Student: Which surface does this minibinder cover on its target, a hemerythrin domain-containing protein from an unclassified Mycobacterium?

Target: MPLLRDYIAEHERALDHGGEAVRALDRGELDVARERLAAMAAELRTHWRGEENGLFAVMRREELYAQHIEPLVAEHRELDALLDTVDVADPEDQHRVRVVVGDLFEHIAKEEDGLFPASLTTLDGEDWDAAIAGWQDAHPGRPMIDGRS

Starting binder: MSKKEKIEELIESYEDALIRYIKIKDRIADDFADDDDGDDDDDNDKILEWLESLEELVLKVLQDKFAEKLKEILEE

In silico complex, binder last:
């Protein structure tokens, strides 16, 4: 399905950056860790906008789904706040980075193994058109992986 | 389209959606069984509980959509 491949690719890039940041911290390479965390945060913020304006906005029109989507959005806000305040030179924040990357992995698993299958099962073509439009608004000028319409 | 034909189409689409979802769920269950390292039961339990509660909601969403469309056909 178009759109879901884009979200998954965004997840993979964010996790790659996070994993590299953790490995850099393990090696004491603070400048590399800082660079990778900044890349992860930039990817995630655009990605979350594409989810919240796209697939999440469409699915939460169904009241039953709202109870699962609201916690996911709250996790976006919590992760965003943590990433905004991290100082890699602070040993306590180095620990928080490792926790954040693990929390991100679990967050993504709920989306890819739960919410995305639910969307494939219950959304129709008009729902997908609206979700794609929300994603495109968050990613101006960026082509979708499948690019079909 | 007659009411009978509309109802038959509705039933078929509902059955197709259920079958598709069951096949997706079977693949997900296999992925969790294969990827279980066994060391942190609390985290896996939380994710599985979240997924199971969502499964109940997907089935309820499908049932509610079926019931709404059936009611519309019958009240026509």
């Amino acid at each position: 399905m178009p759109l879901l491949r884009d979200y998954i690719a965004e997840h993979e890039r964010a996790l790659d950056h996070g994993g590299e940041a953790v490995r850099a911290l393990d090696r004491g390479e603070l400048d590399v860790a800082r660079e990778r965390l900044a890349a992860m945060a930039a990817e995630l913020r655009t990605h979350w906008r594409g989810e919240e304006n796209g697939l999440f906005a469409v699915m939460r029109r169904e009241e039953l789904y709202a109870q699962h989507i609201e916690p996911l959005v709250a996790e976006h806000r919590e992760l965003d706040a943590l990433l905004d305040t991290v100082d890699v030179a602070d040993p306590e924040d180095q620990h928080r980075v490792r926790v954040v990357v693990g929390d991100l992995f679990e967050h993504i698993a709920k989306e890819e193994d739960g919410l995305f299958p639910a969307s494939l099962t219950t959304l129709d073509g008009e729902d997908w058109d609206a979700a794609i439009a929300g994603w495109q608004d968050a990613h101006p000028g960026r082509p979708m992986i499948d690019g079909r319409s | 389209m007659s009411k009978k034909e509309k109802i038959e189409e509705l039933i078929e689409s509902y059955e197709d959606a259920l079958i598709r979802y069951i096949k997706i769920k079977d693949r997900i269950a296999d992925d969790f069984a294969d990827d279980d390292d066994g060391d942190d039961d609390d985290d896996n339990d939380k994710i599985l509980e979240w997924l199971e509660s969502l499964e109940e909601l997907v089935l309820k969403v499908l049932q509610d959509k079926f019931a709404e469309k059936l009611k519309e056909i019958l009240e026509e």

Tutor: A mostly helical patch, with target L64, Y65, Q67 and H68 on one side and the stretch from E106 to T122 on the other. The binder's second helix makes most of the contacts, while its first lies by target D113, P117 and T121. All structures and binding changes here are computed, not measured.

Student: The starting design is our template, the best so far. The first trial pairs Y21L with L54R. Binder Y21 touches target T121, and L54 sits among target Y65, H68, G114 and L115. Does the variant hold on as well?

Tutor: No, it is predicted to hold far less well, with no reliable pose. Arginine's charge may suit that largely nonpolar pocket poorly, though either edit could be responsible.

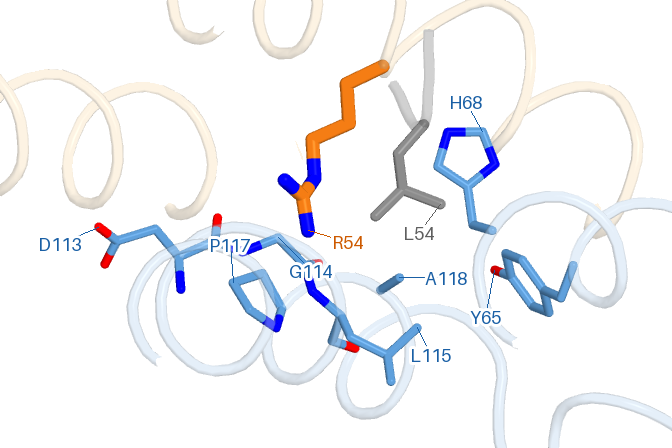
L54R laid onto the earlier pose near target Y65, H68, G114 and L115, with the old side chain gray, the new one orange and target residues blue. In every panel, a dashed line is a polar contact in that particular model; the description keeps to bonds found in a majority of the models.

Student: Binder I24 rests against target P117. Does I24L improve, impair or maintain binding?

Tutor: It likely impairs it. Leucine still reaches P117, so the contacts don't explain the loss; its different branching may fit less snugly.

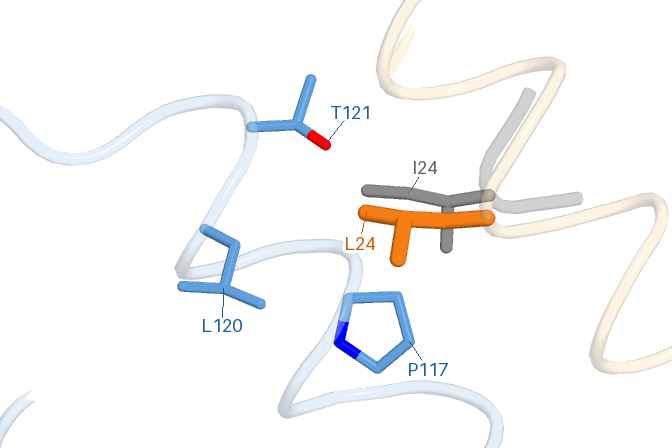
I24L beside target P117, L120 and T121.

Student: Binder R20 only grazes target T121. What impact does R20L have?

Tutor: Predicted binding strength falls sharply, and no convincing placement emerges. So faint a contact cannot explain that.

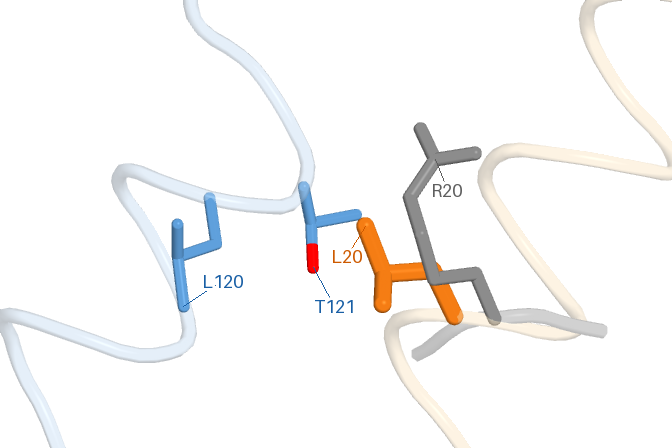
R20L laid onto the earlier pose near target L120 and T121.

Student: Binder V58 nestles against target Y65, A118 and T121. Does V58Y keep its grip?

Tutor: No, the modelled grip is far weaker and the pose uncertain. Tyrosine is probably too large for that space.

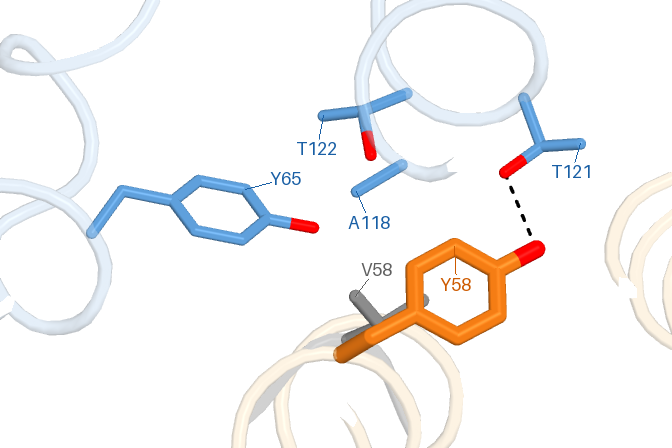
V58Y near target Y65, A118, T121 and T122.

Student: Next come L54S and K65A. Binder L54 fills the pocket by target Y65 and L115, while binder K65 brushes target E62 and T122. Your estimate?

Tutor: Binding is likely much impaired, with no dependable pose. Small, polar serine may leave the pocket empty, but the edits aren't separated.

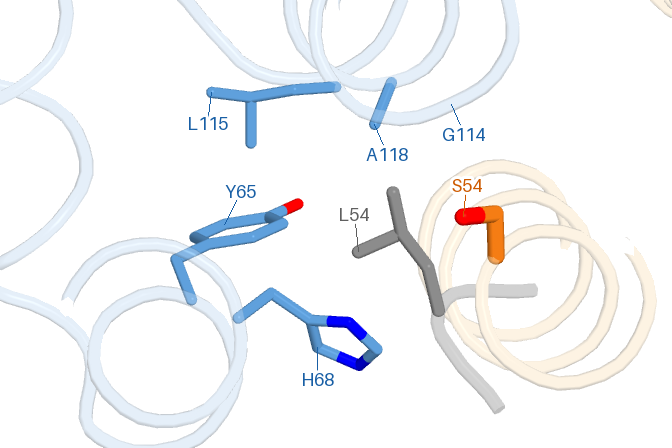
L54S near target Y65, H68, G114 and L115.

Student: Binder I28 touches target D113 and P117. How does I28V affect binding strength?

Tutor: It is essentially unaffected in the prediction. Valine keeps D113 and loses P117, suggesting that contact is dispensable. The template keeps isoleucine.

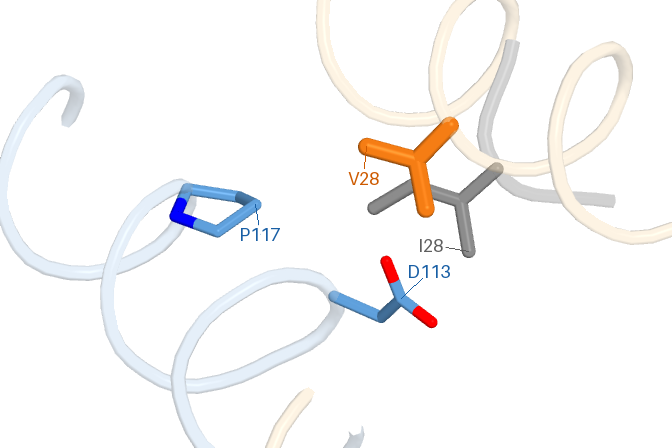
I28V beside target D113 and P117.

Student: Binder W50 lies against target H68, L72 and K110, and its backbone hydrogen-bonds to H68. Does W50T hold on as before?

Tutor: No, predicted binding is far weaker, with no settled pose. This template may depend on the broad surface that the ring supplies.

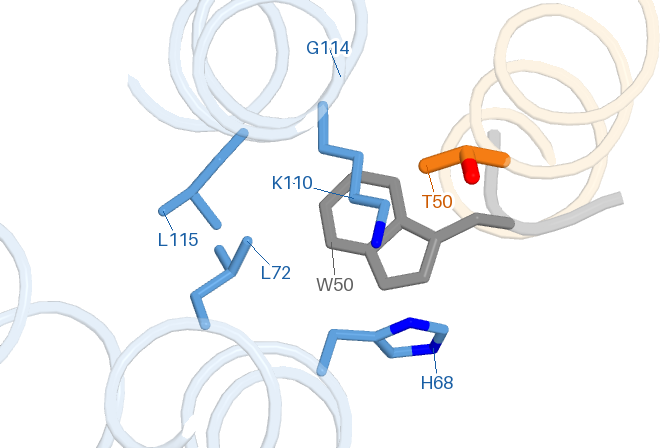
W50T near target H68, L72 and K110.

Student: What do you expect from L54A alone, trimming the leucine that meets target Y65, H68, G114 and L115?

Tutor: Likely a severe impairment, and the binder has no trustworthy placement. This isolates position 54 and suggests the pocket needs nonpolar bulk.

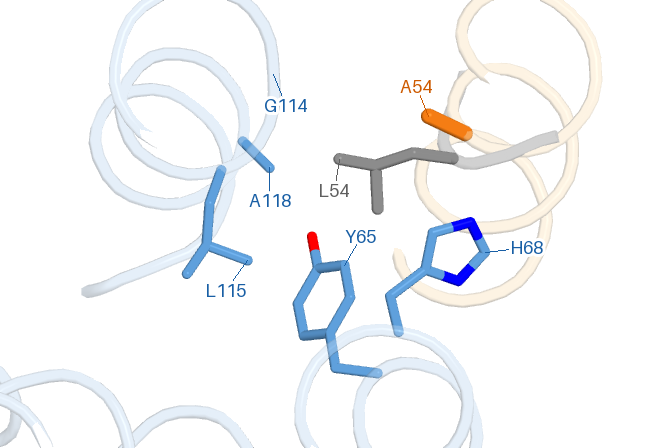
L54A laid onto the earlier pose near target Y65, H68, G114 and L115.

Student: And the impact of R20N with V58D? Binder R20 skims target T121, and V58 meets target Y65, A118 and T121.

Tutor: Computed binding strength drops steeply, leaving the pose unresolved. Burying aspartate's charge is probably costly, though R20N may contribute.

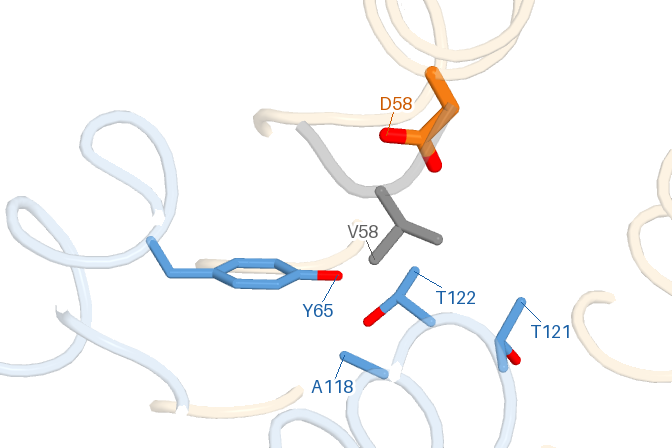
V58D laid onto the earlier pose near target Y65, A118, T121 and T122.

Student: Binder L57 leans on target L64, Q67 and H68. Does L57D hold on as well?

Tutor: Yes, and far better in the prediction, so it becomes the template. Aspartate still touches L64 and now hydrogen-bonds to H68, which loses its bonds to binder S53 and the backbone at 50 and 54. A short carboxylate seems a better partner for this histidine.

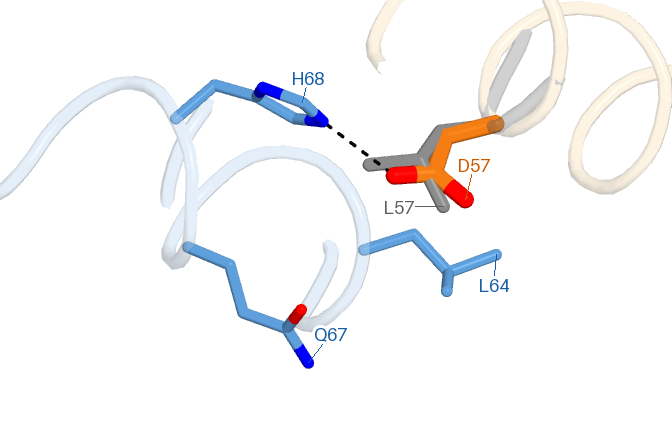
L57D beside target L64, Q67 and H68.

Student: With D57 in place, binder W50 still covers target H68, L72 and K110. Does W50H improve, impair or maintain binding?

Tutor: It likely maintains it, and the template stays. Histidine retains only K110, and some contacts elsewhere go, including binder K25's hydrogen bond to the target D113 backbone. Perhaps D57 makes the large ring less necessary.

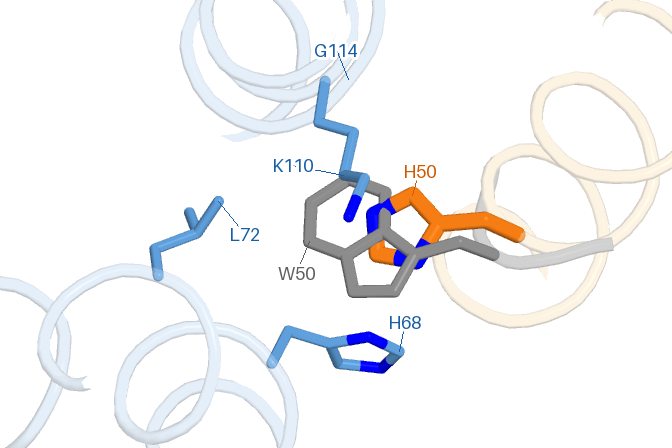
W50H near target H68, L72 and K110.

Student: What about W50T with L54W? Binder W50 meets target H68, L72 and K110, and L54 meets target Y65, H68, G114 and L115.

Tutor: Predicted strength is about unchanged, so neither is kept. T50 touches target D113, while W54 keeps leucine's partners and adds A118. Binder K65 gains a hydrogen bond to the target T122 backbone, and contacts with target E106 fade. Either W54 or the inherited D57 may explain why threonine is now tolerated.

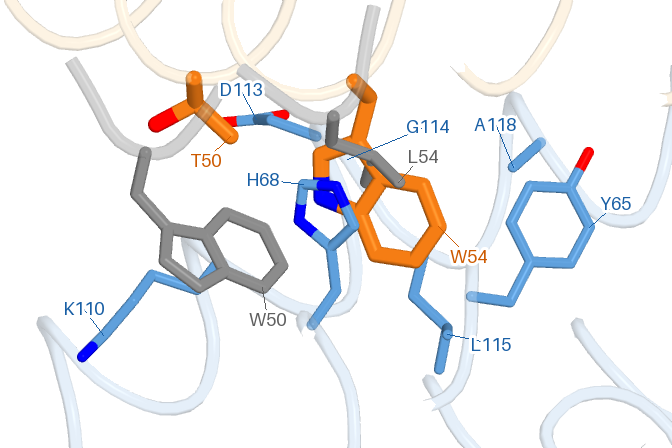
L54W and W50T among target Y65, H68, K110, D113, L115 and A118.

Student: Binder D57 touches target L64 and hydrogen-bonds to H68. Does D57Y hold on as well?

Tutor: No, it is expected to hold far less well. Tyrosine contacts L64, Q67 and H68 and hydrogen-bonds to Q67, while H68 regains its original bonding partners. These extra contacts apparently cannot replace the carboxylate's bond to H68.

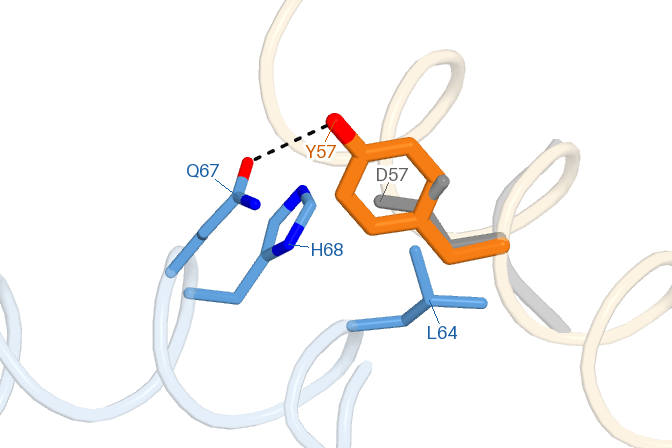
D57Y beside target L64, Q67 and H68.

Student: Now estimate K46R with W50F. Binder K46 has no lasting target contact, and W50 lies over target H68, L72 and K110.

Tutor: Binding likely improves, and both edits join the template. R46 forms a salt bridge with target E106, and F50 keeps tryptophan's partners. Binder I47 also reaches target A109, and D57 adds a hydrogen bond to Q67. The charge pairing plausibly helps, but neither edit is tested alone.

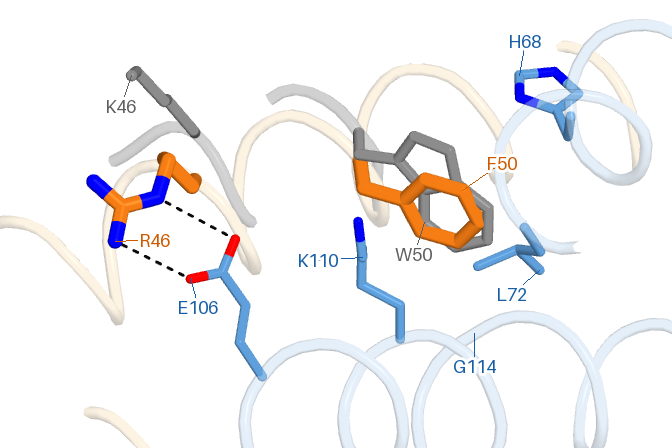
W50F and K46R near target H68, L72, E106 and K110.

Student: What is the impact of V58T with V61I? Binder V58 meets target Y65, A118 and T121, and V61 meets target E62, L64, Y65 and T122.

Tutor: Modelled binding strength decreases. Both keep their partners and T58 hydrogen-bonds to Y65, but binder R46 fits less closely against E106 and I47 loses A109. Added polarity at 58 or bulk at 61 may shift the helix.

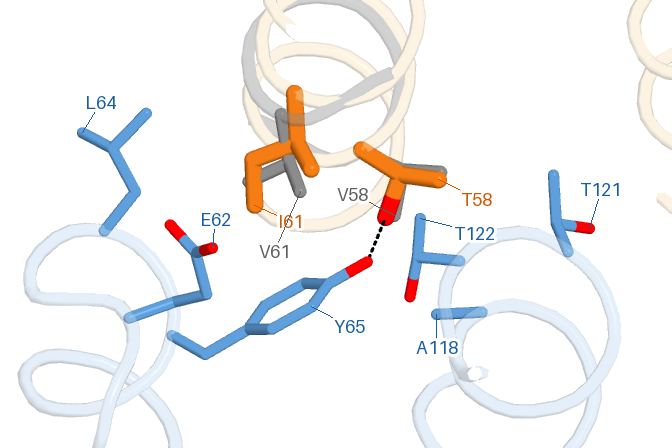
V61I and V58T near target E62, L64, Y65, A118, T121 and T122.

Student: Binder I24 still rests on target P117. Does I24F hold on as before?

Tutor: No, the predicted hold is far weaker, although phenylalanine touches both P117 and L120, and binder F32 picks up target D113. As with leucine, shape may matter more than the contacts reveal.

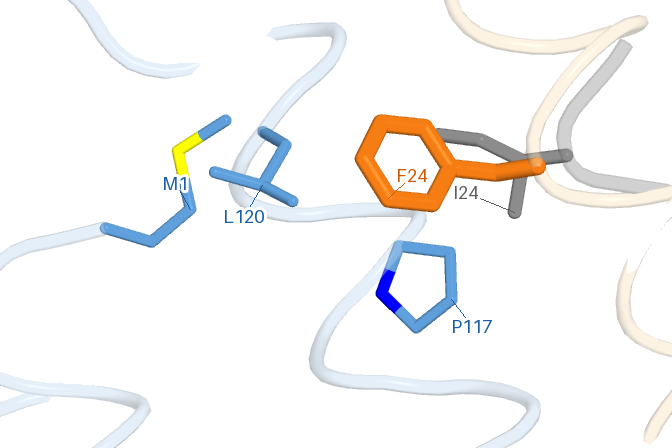
I24F near target M1, P117 and L120.

Student: And your estimate for L54V with D57E? Binder L54 occupies the pocket by target Y65 and L115, and D57 hydrogen-bonds to target Q67 and H68.

Tutor: Binding is likely impaired badly, with no credible pose. Valine may underfill the pocket, or glutamate may overreach its partners; this trial can't tell which.

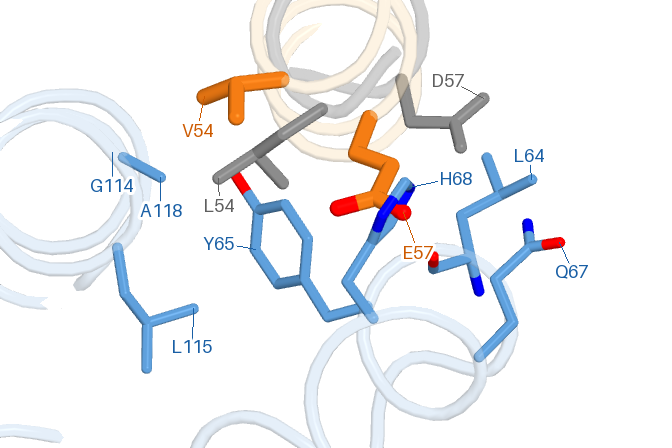
L54V and D57E laid onto the earlier pose near target L64, Y65, Q67, H68 and L115.

Student: Which design is best overall?

Tutor: The one carrying K46R, W50F and L57D. It has a confidently modelled interface and is predicted to bind far better than the start.

Final binder: MSKKEKIEELIESYEDALIRYIKIKDRIADDFADDDDGDDDDDNDRILEFLESLEEDVLKVLQDKFAEKLKEILEE

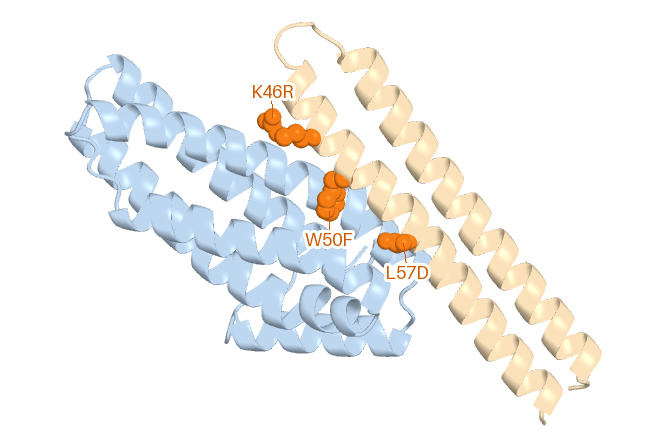
The final complex, with the target pale blue, the binder pale orange and side chains that differ from the start as orange spheres.

Student: So what does this target want from a binder?

Tutor: The predictions favor a nonpolar core on the second helix: leucine at 54 against target Y65, G114 and L115, with compact valines at 58 and 61. Beside it they favor aspartate at 57, bonding to target H68 and Q67, the largest single gain. Arginine at 46, facing target E106, helps in combination with phenylalanine at 50, a position that appears more forgiving in designs carrying D57. On the first helix, isoleucine is preferred at 24, while 28 accepts valine.

They argue against shrinking 54, placing tyrosine at 57 or 58, and replacing I24 with leucine or phenylalanine. Charge at 54 or polarity at 58 also looks risky, though only from paired edits, and R20 is best kept despite its faint contact.